# Nanobody design against a WbuC family cupin fold metalloprotein

Target, from a Pseudomonadota bacterium: MIKLIDEKVMAETASKALASPRLRMNYNYHELSDPVQRMLNAIEPESYIRPHRHKNPDKTEMFIVLKGRGVVVIFDNEGNVVEHYLMEAGGNTLAVEIPPGVWHSIFSLDKATVFLEVKDGPYAAISDKGFASWSPVPDDSEAAKKYLERLRASLGY

Starting nanobody, numbered sequentially: QVQLVESGGGLVQAGGSLTLSCVASGRTSSLNAMGWFRQAPGKEREFVAAINLRGSFINYADSVKGRFTISRDDAKNTVYLQMNSLKPEETAVYYCAAQKKPNSLRRLEYYDYWGQGTQVTVSS

Modelled complex:
Amino acid sequence: MIKLIDEKVMAETASKALASPRLRMNYNYHELSDPVQRMLNAIEPESYIRPHRHKNPDKTEMFIVLKGRGVVVIFDNEGNVVEHYLMEAGGNTLAVEIPPGVWHSIFSLDKATVFLEVKDGPYAAISDKGFASWSPVPDDSEAAKKYLERLRASLGY
Amino acid sequence: QVQLVESGGGLVQAGGSLTLSCVASGRTSSLNAMGWFRQAPGKEREFVAAINLRGSFINYADSVKGRFTISRDDAKNTVYLQMNSLKPEETAVYYCAAQKKPNSLRRLEYYDYWGQGTQVTVSS
């Protein structure tokens, strides 16, 4: 079945993200057993995505900005920022590919920012060891909010 | 417009130290970051170190981490690169660069202003 990524799907996904407690929402084009995961991620600027990595199983993933702006942040094992990359829809940098085992996070700079995420399949939940122990857990919303705010400010965003 | 002027280059023995300075003038309040790149003869220009002017992020190339220190003096609109334990392969022209729009500090294409460069020669 031919499926489209269009303004309607992006707008609906962004609307659901705004209404979500996590302030983000995915829309899956893939089935969980597929060899390639393909999904939209609508991410509000205040949404905290805990730093994580994909190892055992190893997964390569790519983020492509379709609407708005986002920043991919790369960390070392101690939680220090190693790199960050601004992605802008219609701009110079549209996508970032992240190899397996690399600690990373993403945050958006605009309301209703939408990414396409492409990642090795099949779906595998991230284990506890796949989340960065030096980063706040999402349930501690005060720590998570402060962490994201400090991260953005430290990088000049 | 922003103008960048480097100083502090010269000849030094391997294992020695140098401090580079870069003074920014003009509309410096618009700058997000300043940093250093270097270009050895026959090589591409490569990232050395950079520092946010509006944030706290500092980034070093792996090859210089632990030996080089970047710092800033906001009152003088100056960024310094302290280079210790210099190696002969670090012989290059060192360029100061400045970035307006926040982005990666390591990519030369994200820097809007460049100095003329200062020669550093490390003899064995």

All structures, and all effects on binding, are computed rather than measured.

## Serine 104 to threonine and tyrosine 110 to phenylalanine

Given these changes, the starting binder will likely bind better. Thr104 keeps serine's hydrogen bond to target Glu83 and packing against Tyr85, and adds packing against Glu83 and a bond to the His84 backbone. Phe110, lacking a hydroxyl, loses the bond to target Thr93. Threonine's extra methyl may improve the fit, though neither change is tested alone. This design becomes the reference.

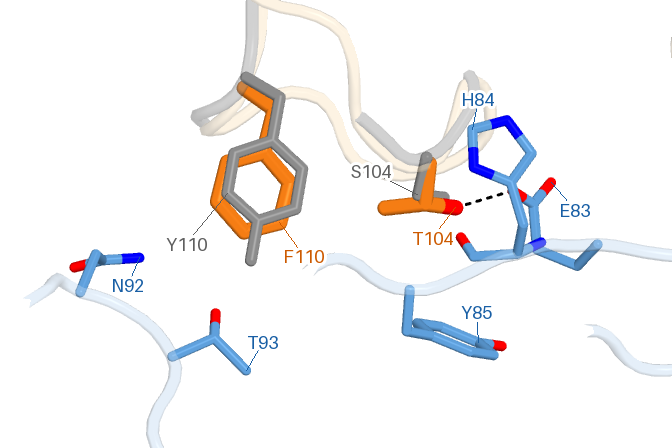
Serine 104 to threonine and tyrosine 110 to phenylalanine (old gray, new orange) beside target Glu83, Tyr85 and Thr93 (blue). Only one of the repeated predictions is pictured each time, with dashes for its possible hydrogen bonds; the text counts only contacts that most of the models share.

## Asparagine 32 to alanine, leucine 105 to methionine and leucine 108 to glutamate

When these changes are applied, binding should strengthen greatly. The backbones of binder Met105 and Arg106 now hydrogen-bond to target Glu83, and that of Pro102 to target Tyr157, although Arg106 loses its salt bridge with Glu83. Ala32 and Glu108 make no lasting contact, so the gain may reflect a better-seated CDR3 loop. All three changes enter the reference.

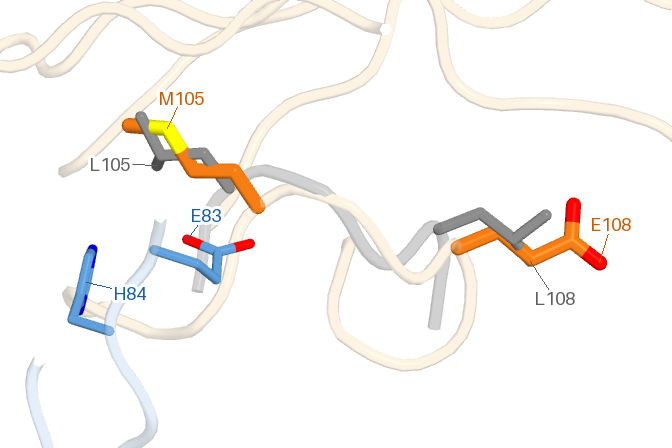
Leucine 105 to methionine and leucine 108 to glutamate, with target Glu83 and His84.

## Asparagine 52 to leucine, glycine 55 to tyrosine and proline 102 to glycine

These changes are estimated to diminish binding sharply and are discarded. Leucine cannot reproduce Asn52's hydrogen bond to the target Leu155 backbone, and glycine lacks the ring that rests against target Gly156 and Tyr157. No reliable pose emerges, so these explanations are inferences.

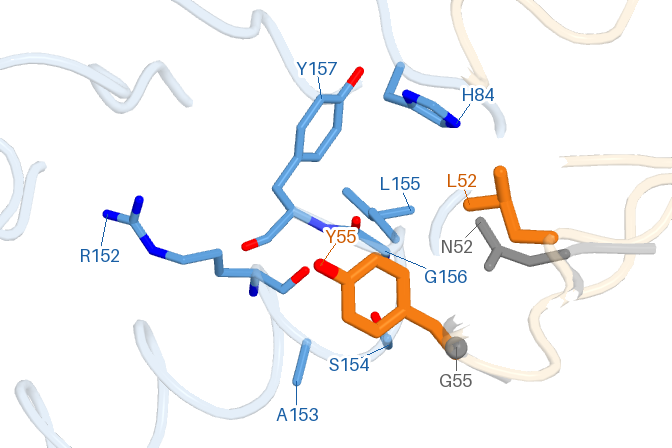
Glycine 55 to tyrosine and asparagine 52 to leucine, overlaid on the reference pose near target Leu155.

## Phenylalanine 57 to tryptophan, asparagine 59 to glutamine and asparagine 103 to threonine

Placed in the reference, these changes shift predicted binding very unfavorably and are dropped. The variant's position is uncertain. Larger residues may fit poorly where Phe57 meets target Val81, His84 and Leu155 and where Asn59 bonds to Val82 and Glu83, while threonine may miss target Leu86.

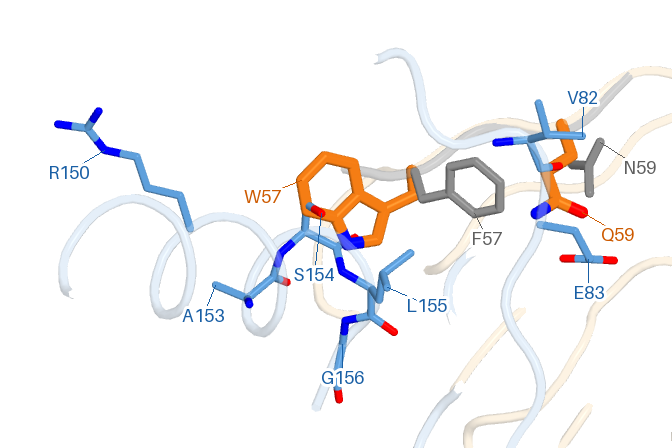
Phenylalanine 57 to tryptophan and asparagine 59 to glutamine, overlaid on the reference pose near target Val82 and Leu155.

## Serine 56 to aspartate and methionine 105 to isoleucine

The predicted effect on binding is negative, so the reference stands. Asp56 adds a hydrogen bond and packing with target Ser154, but binder positions 105 and 59 lose their bonds to target Glu83, which may matter more.

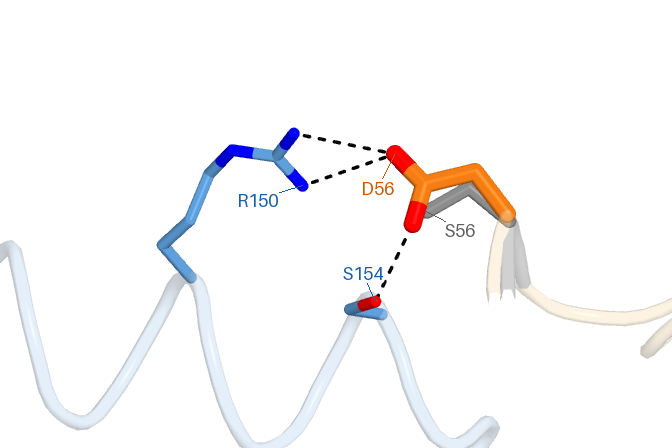
Serine 56 to aspartate, with target Arg150 and Ser154.

## Arginine 54 to leucine and asparagine 103 to tyrosine

This variant is expected to bind far worse and is set aside. It cannot be placed reliably. Binder Arg54 only grazes the target, so the likelier cause is a bulky ring replacing Asn103, whose amide bonds to the target Leu86 backbone.

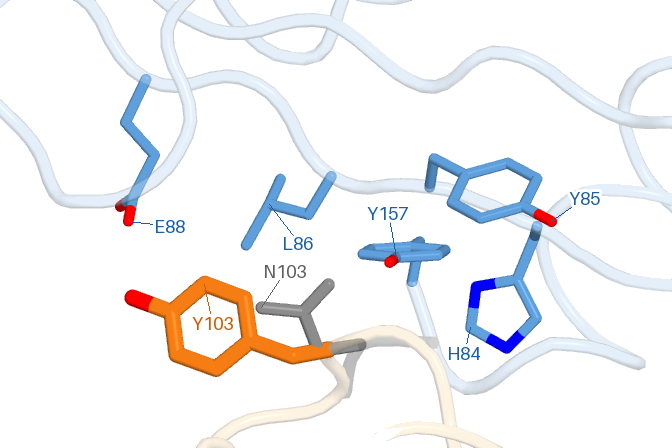
Asparagine 103 to tyrosine, overlaid on the reference pose near target His84 and Leu86.

## Phenylalanine 57 to valine, lysine 101 to aspartate and proline 102 to threonine

With these changes, the binder will likely bind far worse, and none is kept. No dependable pose is found. Aspartate reverses the charge that pairs Lys101 with target Glu88, and the other changes remove two rings that supply packing; each could contribute.

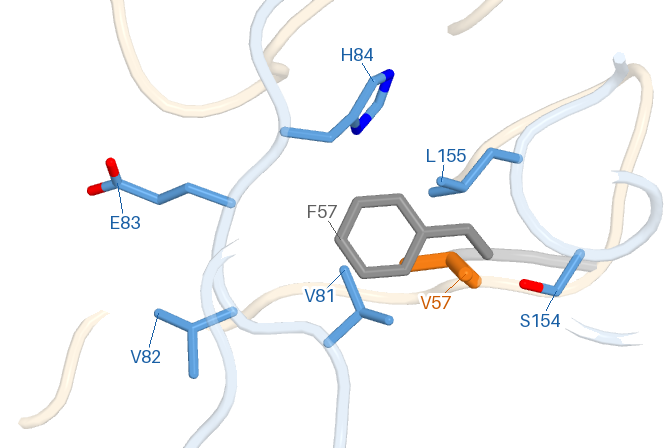
Phenylalanine 57 to valine, with target Val81, His84 and Leu155.

## Glycine 55 to aspartate, phenylalanine 57 to tryptophan and asparagine 103 to lysine

Once these changes are made, binding should weaken greatly, so the reference remains. The pose is unresolved, but tryptophan may crowd target Val81 and Leu155, and lysine may be too long to copy Asn103's bond to target Leu86.

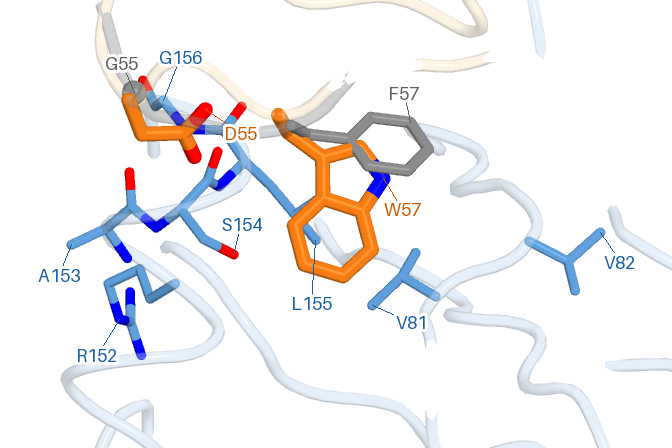
Phenylalanine 57 to tryptophan and glycine 55 to aspartate, overlaid on the reference pose near target Val81 and Leu155.

## Threonine 104 to serine and methionine 105 to leucine

These reversions are estimated to diminish binding and are not retained. Ser104 still bonds to target Glu83 but stops packing against it, and binder positions 59, 105 and 106 lose their bonds to that glutamate. New packing between binder Arg54 and target Gly156 apparently cannot compensate.

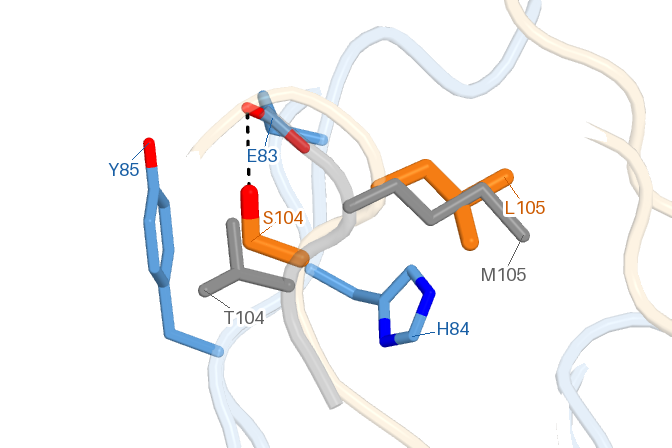
Threonine 104 to serine and methionine 105 to leucine, with target Glu83, His84 and Tyr85.

## Phenylalanine 57 to valine and proline 102 to isoleucine

In the reference, this pair shifts predicted binding sharply downward and is rejected. Ile102 preserves proline's contacts, whereas Val57 no longer packs against target Val81 or His84. Binder Asn59 and Thr104 also lose their bonds to target Glu83, suggesting that the disturbance spreads.

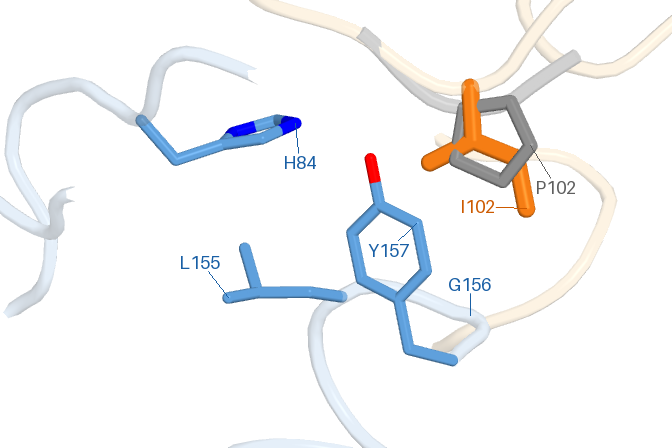
Proline 102 to isoleucine, with target Gly156 and Tyr157.

## Asparagine 52 to aspartate, proline 102 to leucine and arginine 106 to tyrosine

The computed effect is strongly negative, and the changes are dropped. The binder adopts another pose: Asp52 forms a salt bridge with target Arg150, Leu102 lies against Arg150, Ala153 and Ser154, and Tyr106 bonds to His84. These seem poor substitutes for the former bonds to target Leu155, Tyr157 and Glu83.

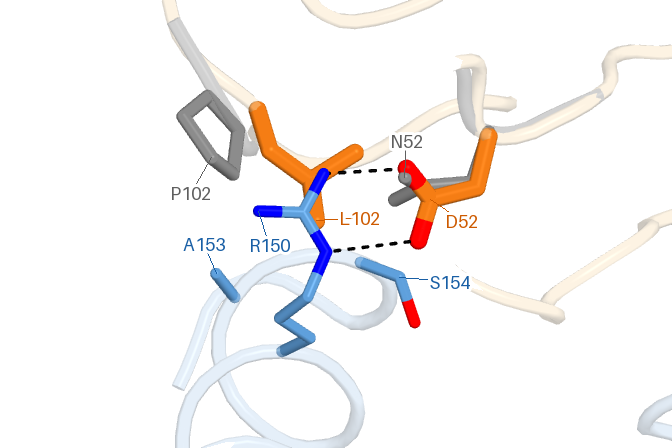
Proline 102 to leucine and asparagine 52 to aspartate near target Arg150, with the old binder overlaid on the new pose.

## Glycine 55 to valine and serine 56 to leucine

This variant is predicted to bind far worse and is discarded. Its placement is unclear. Added bulk may distort the CDR2 turn, where the Ser56 backbone pairs with that of target Ser154.

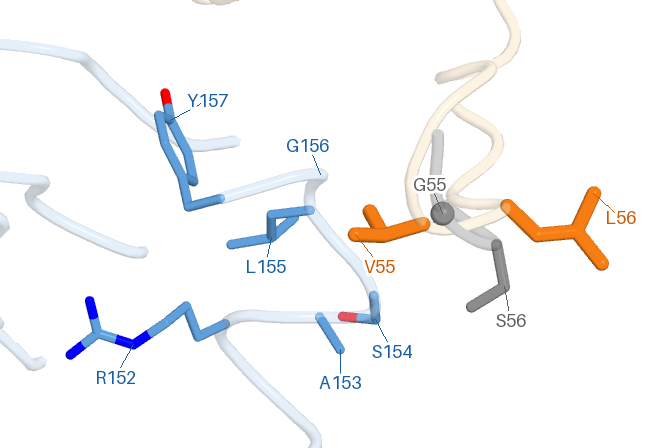
Glycine 55 to valine and serine 56 to leucine, overlaid on the reference pose near target Ser154.

## Proline 102 to isoleucine, asparagine 103 to tyrosine and threonine 104 to glutamate

Given these changes, the binder will likely bind much worse, so the reference holds. No convincing pose results. Glu104 may repel target Glu83, to which threonine bonds, and tyrosine removes the amide that engages target Leu86.

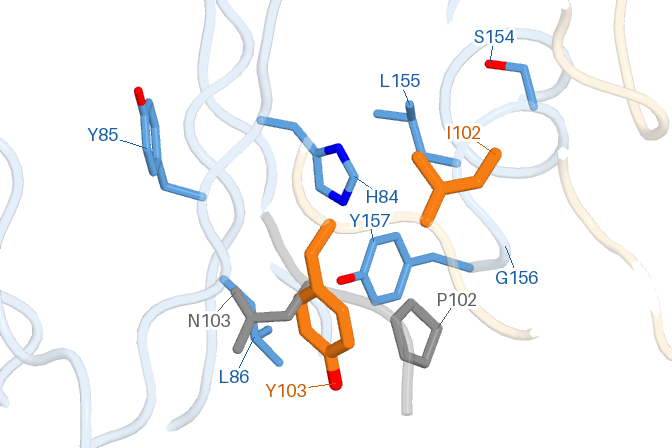
Asparagine 103 to tyrosine and proline 102 to isoleucine, with target Leu86 and Tyr157.

## Phenylalanine 57 to tyrosine and phenylalanine 110 to leucine

When this pair is applied, binding should weaken markedly, and neither change is kept. Tyr57 leaves phenylalanine's site to lie against target Glu83 and bond to Tyr85, perhaps because its hydroxyl suits the largely nonpolar site poorly. Binder Thr104 loses bonds to target Glu83 and His84, and Leu110 has no persistent contact.

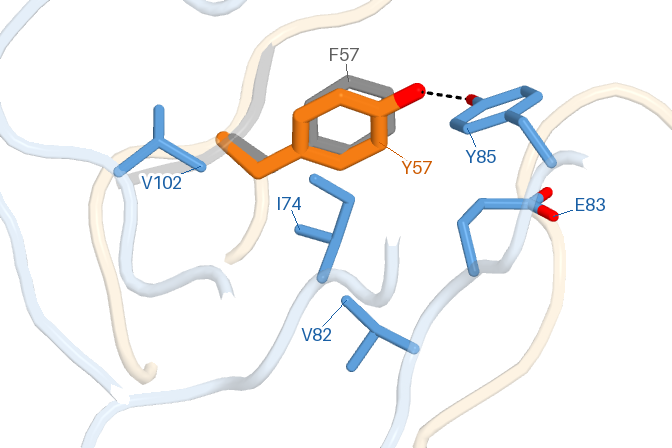
Phenylalanine 57 to tyrosine near target Glu83 and Tyr85, with the old binder overlaid on the new pose.

## Glycine 55 to serine and serine 56 to proline

These changes are estimated to reduce binding severely and are not carried forward. The trial gives no trustworthy pose to explain why. Proline lacks a backbone amide hydrogen and serine is less flexible than glycine, so the turn may no longer pair with target Ser154.

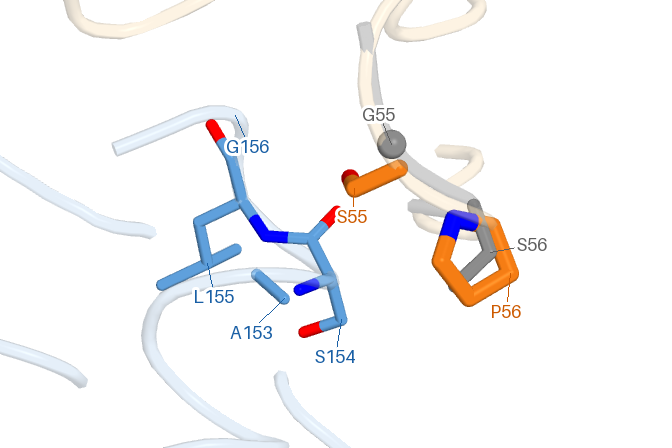
Glycine 55 to serine and serine 56 to proline, overlaid on the reference pose near target Ala153 and Ser154.

## Phenylalanine 57 to leucine and threonine 104 to serine

Introduced into the reference, these changes shift predicted binding unfavorably and are set aside. Leu57 still packs against target Val81 and Leu155 but not His84, Ser104 loses packing with target Glu83, and binder Asn59 loses its bonds to target Val82 and Glu83. Leucine may partly replace the ring, limiting the damage.

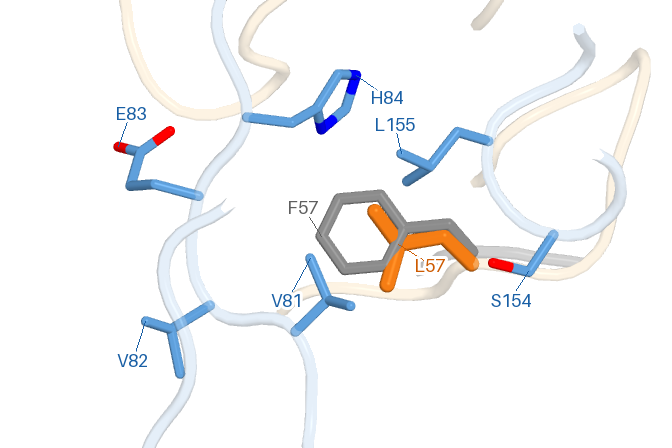
Phenylalanine 57 to leucine, with target Val81, His84 and Leu155.

## Arginine 54 to glutamine and phenylalanine 57 to lysine

The modelled effect on binding is strongly negative, so the reference is retained. The variant cannot be positioned with any certainty. Because binder Arg54 only brushes target Ala153 and Gly156, the likelier cause is a charged lysine replacing the ring beside nonpolar target Val81 and Leu155.

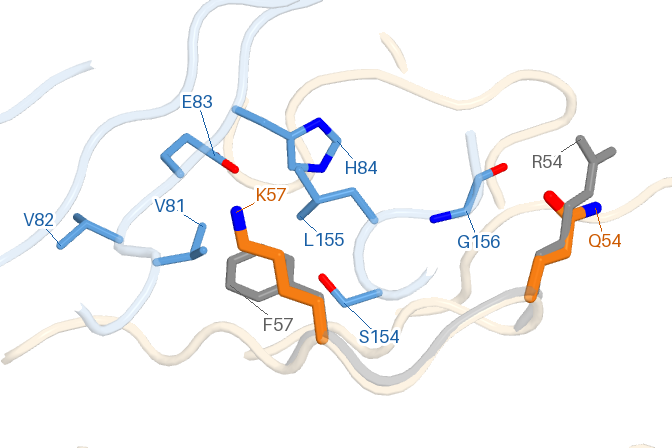
Phenylalanine 57 to lysine and arginine 54 to glutamine, overlaid on the reference pose near target Val81, His84 and Leu155.

## The resulting design and what the predictions favor

The best design comes from the second trial and is predicted to bind far better than the starting nanobody. It carries Ala32, Thr104, Met105, Glu108 and Phe110, and its interface is modelled with confidence.

Final sequence: QVQLVESGGGLVQAGGSLTLSCVASGRTSSLAAMGWFRQAPGKEREFVAAINLRGSFINYADSVKGRFTISRDDAKNTVYLQMNSLKPEETAVYYCAAQKKPNTMRREEFYDYWGQGTQVTVSS

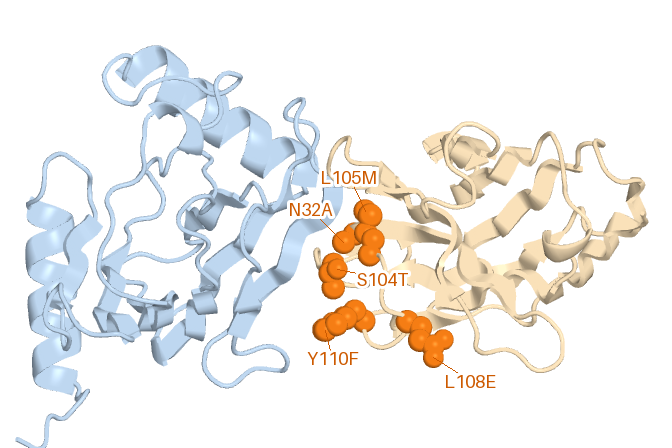
The final complex, with the target pale blue, the binder pale orange and the side chains that differ from the start as orange spheres.

The predictions favor a binder that grips both the target strand around Glu83 and the target's tail from Ser154 to Tyr157. In CDR3, they favor a positive Lys101 opposite target Glu88, a compact Pro102 against the tail, and the short amide of Asn103 at target Leu86. Thr104 offers target Glu83 both a hydroxyl and packing, and unbranched Met105 appears to help the loop's backbone reach the same glutamate.

In CDR2, they favor the plain aromatic ring of Phe57 against target Val81, His84 and Leu155, with the amides of Asn52 and Asn59 bonding to the target backbone and small Gly55 and Ser56 shaping the turn.

The predictions argue against smaller, larger or more polar residues at binder position 57, bulk or rigidity at 55 and 56, replacement of Asn103, acidic residues at 101 and 104, and branched side chains at 105. Because every trial combines changes, each of these preferences remains an inference.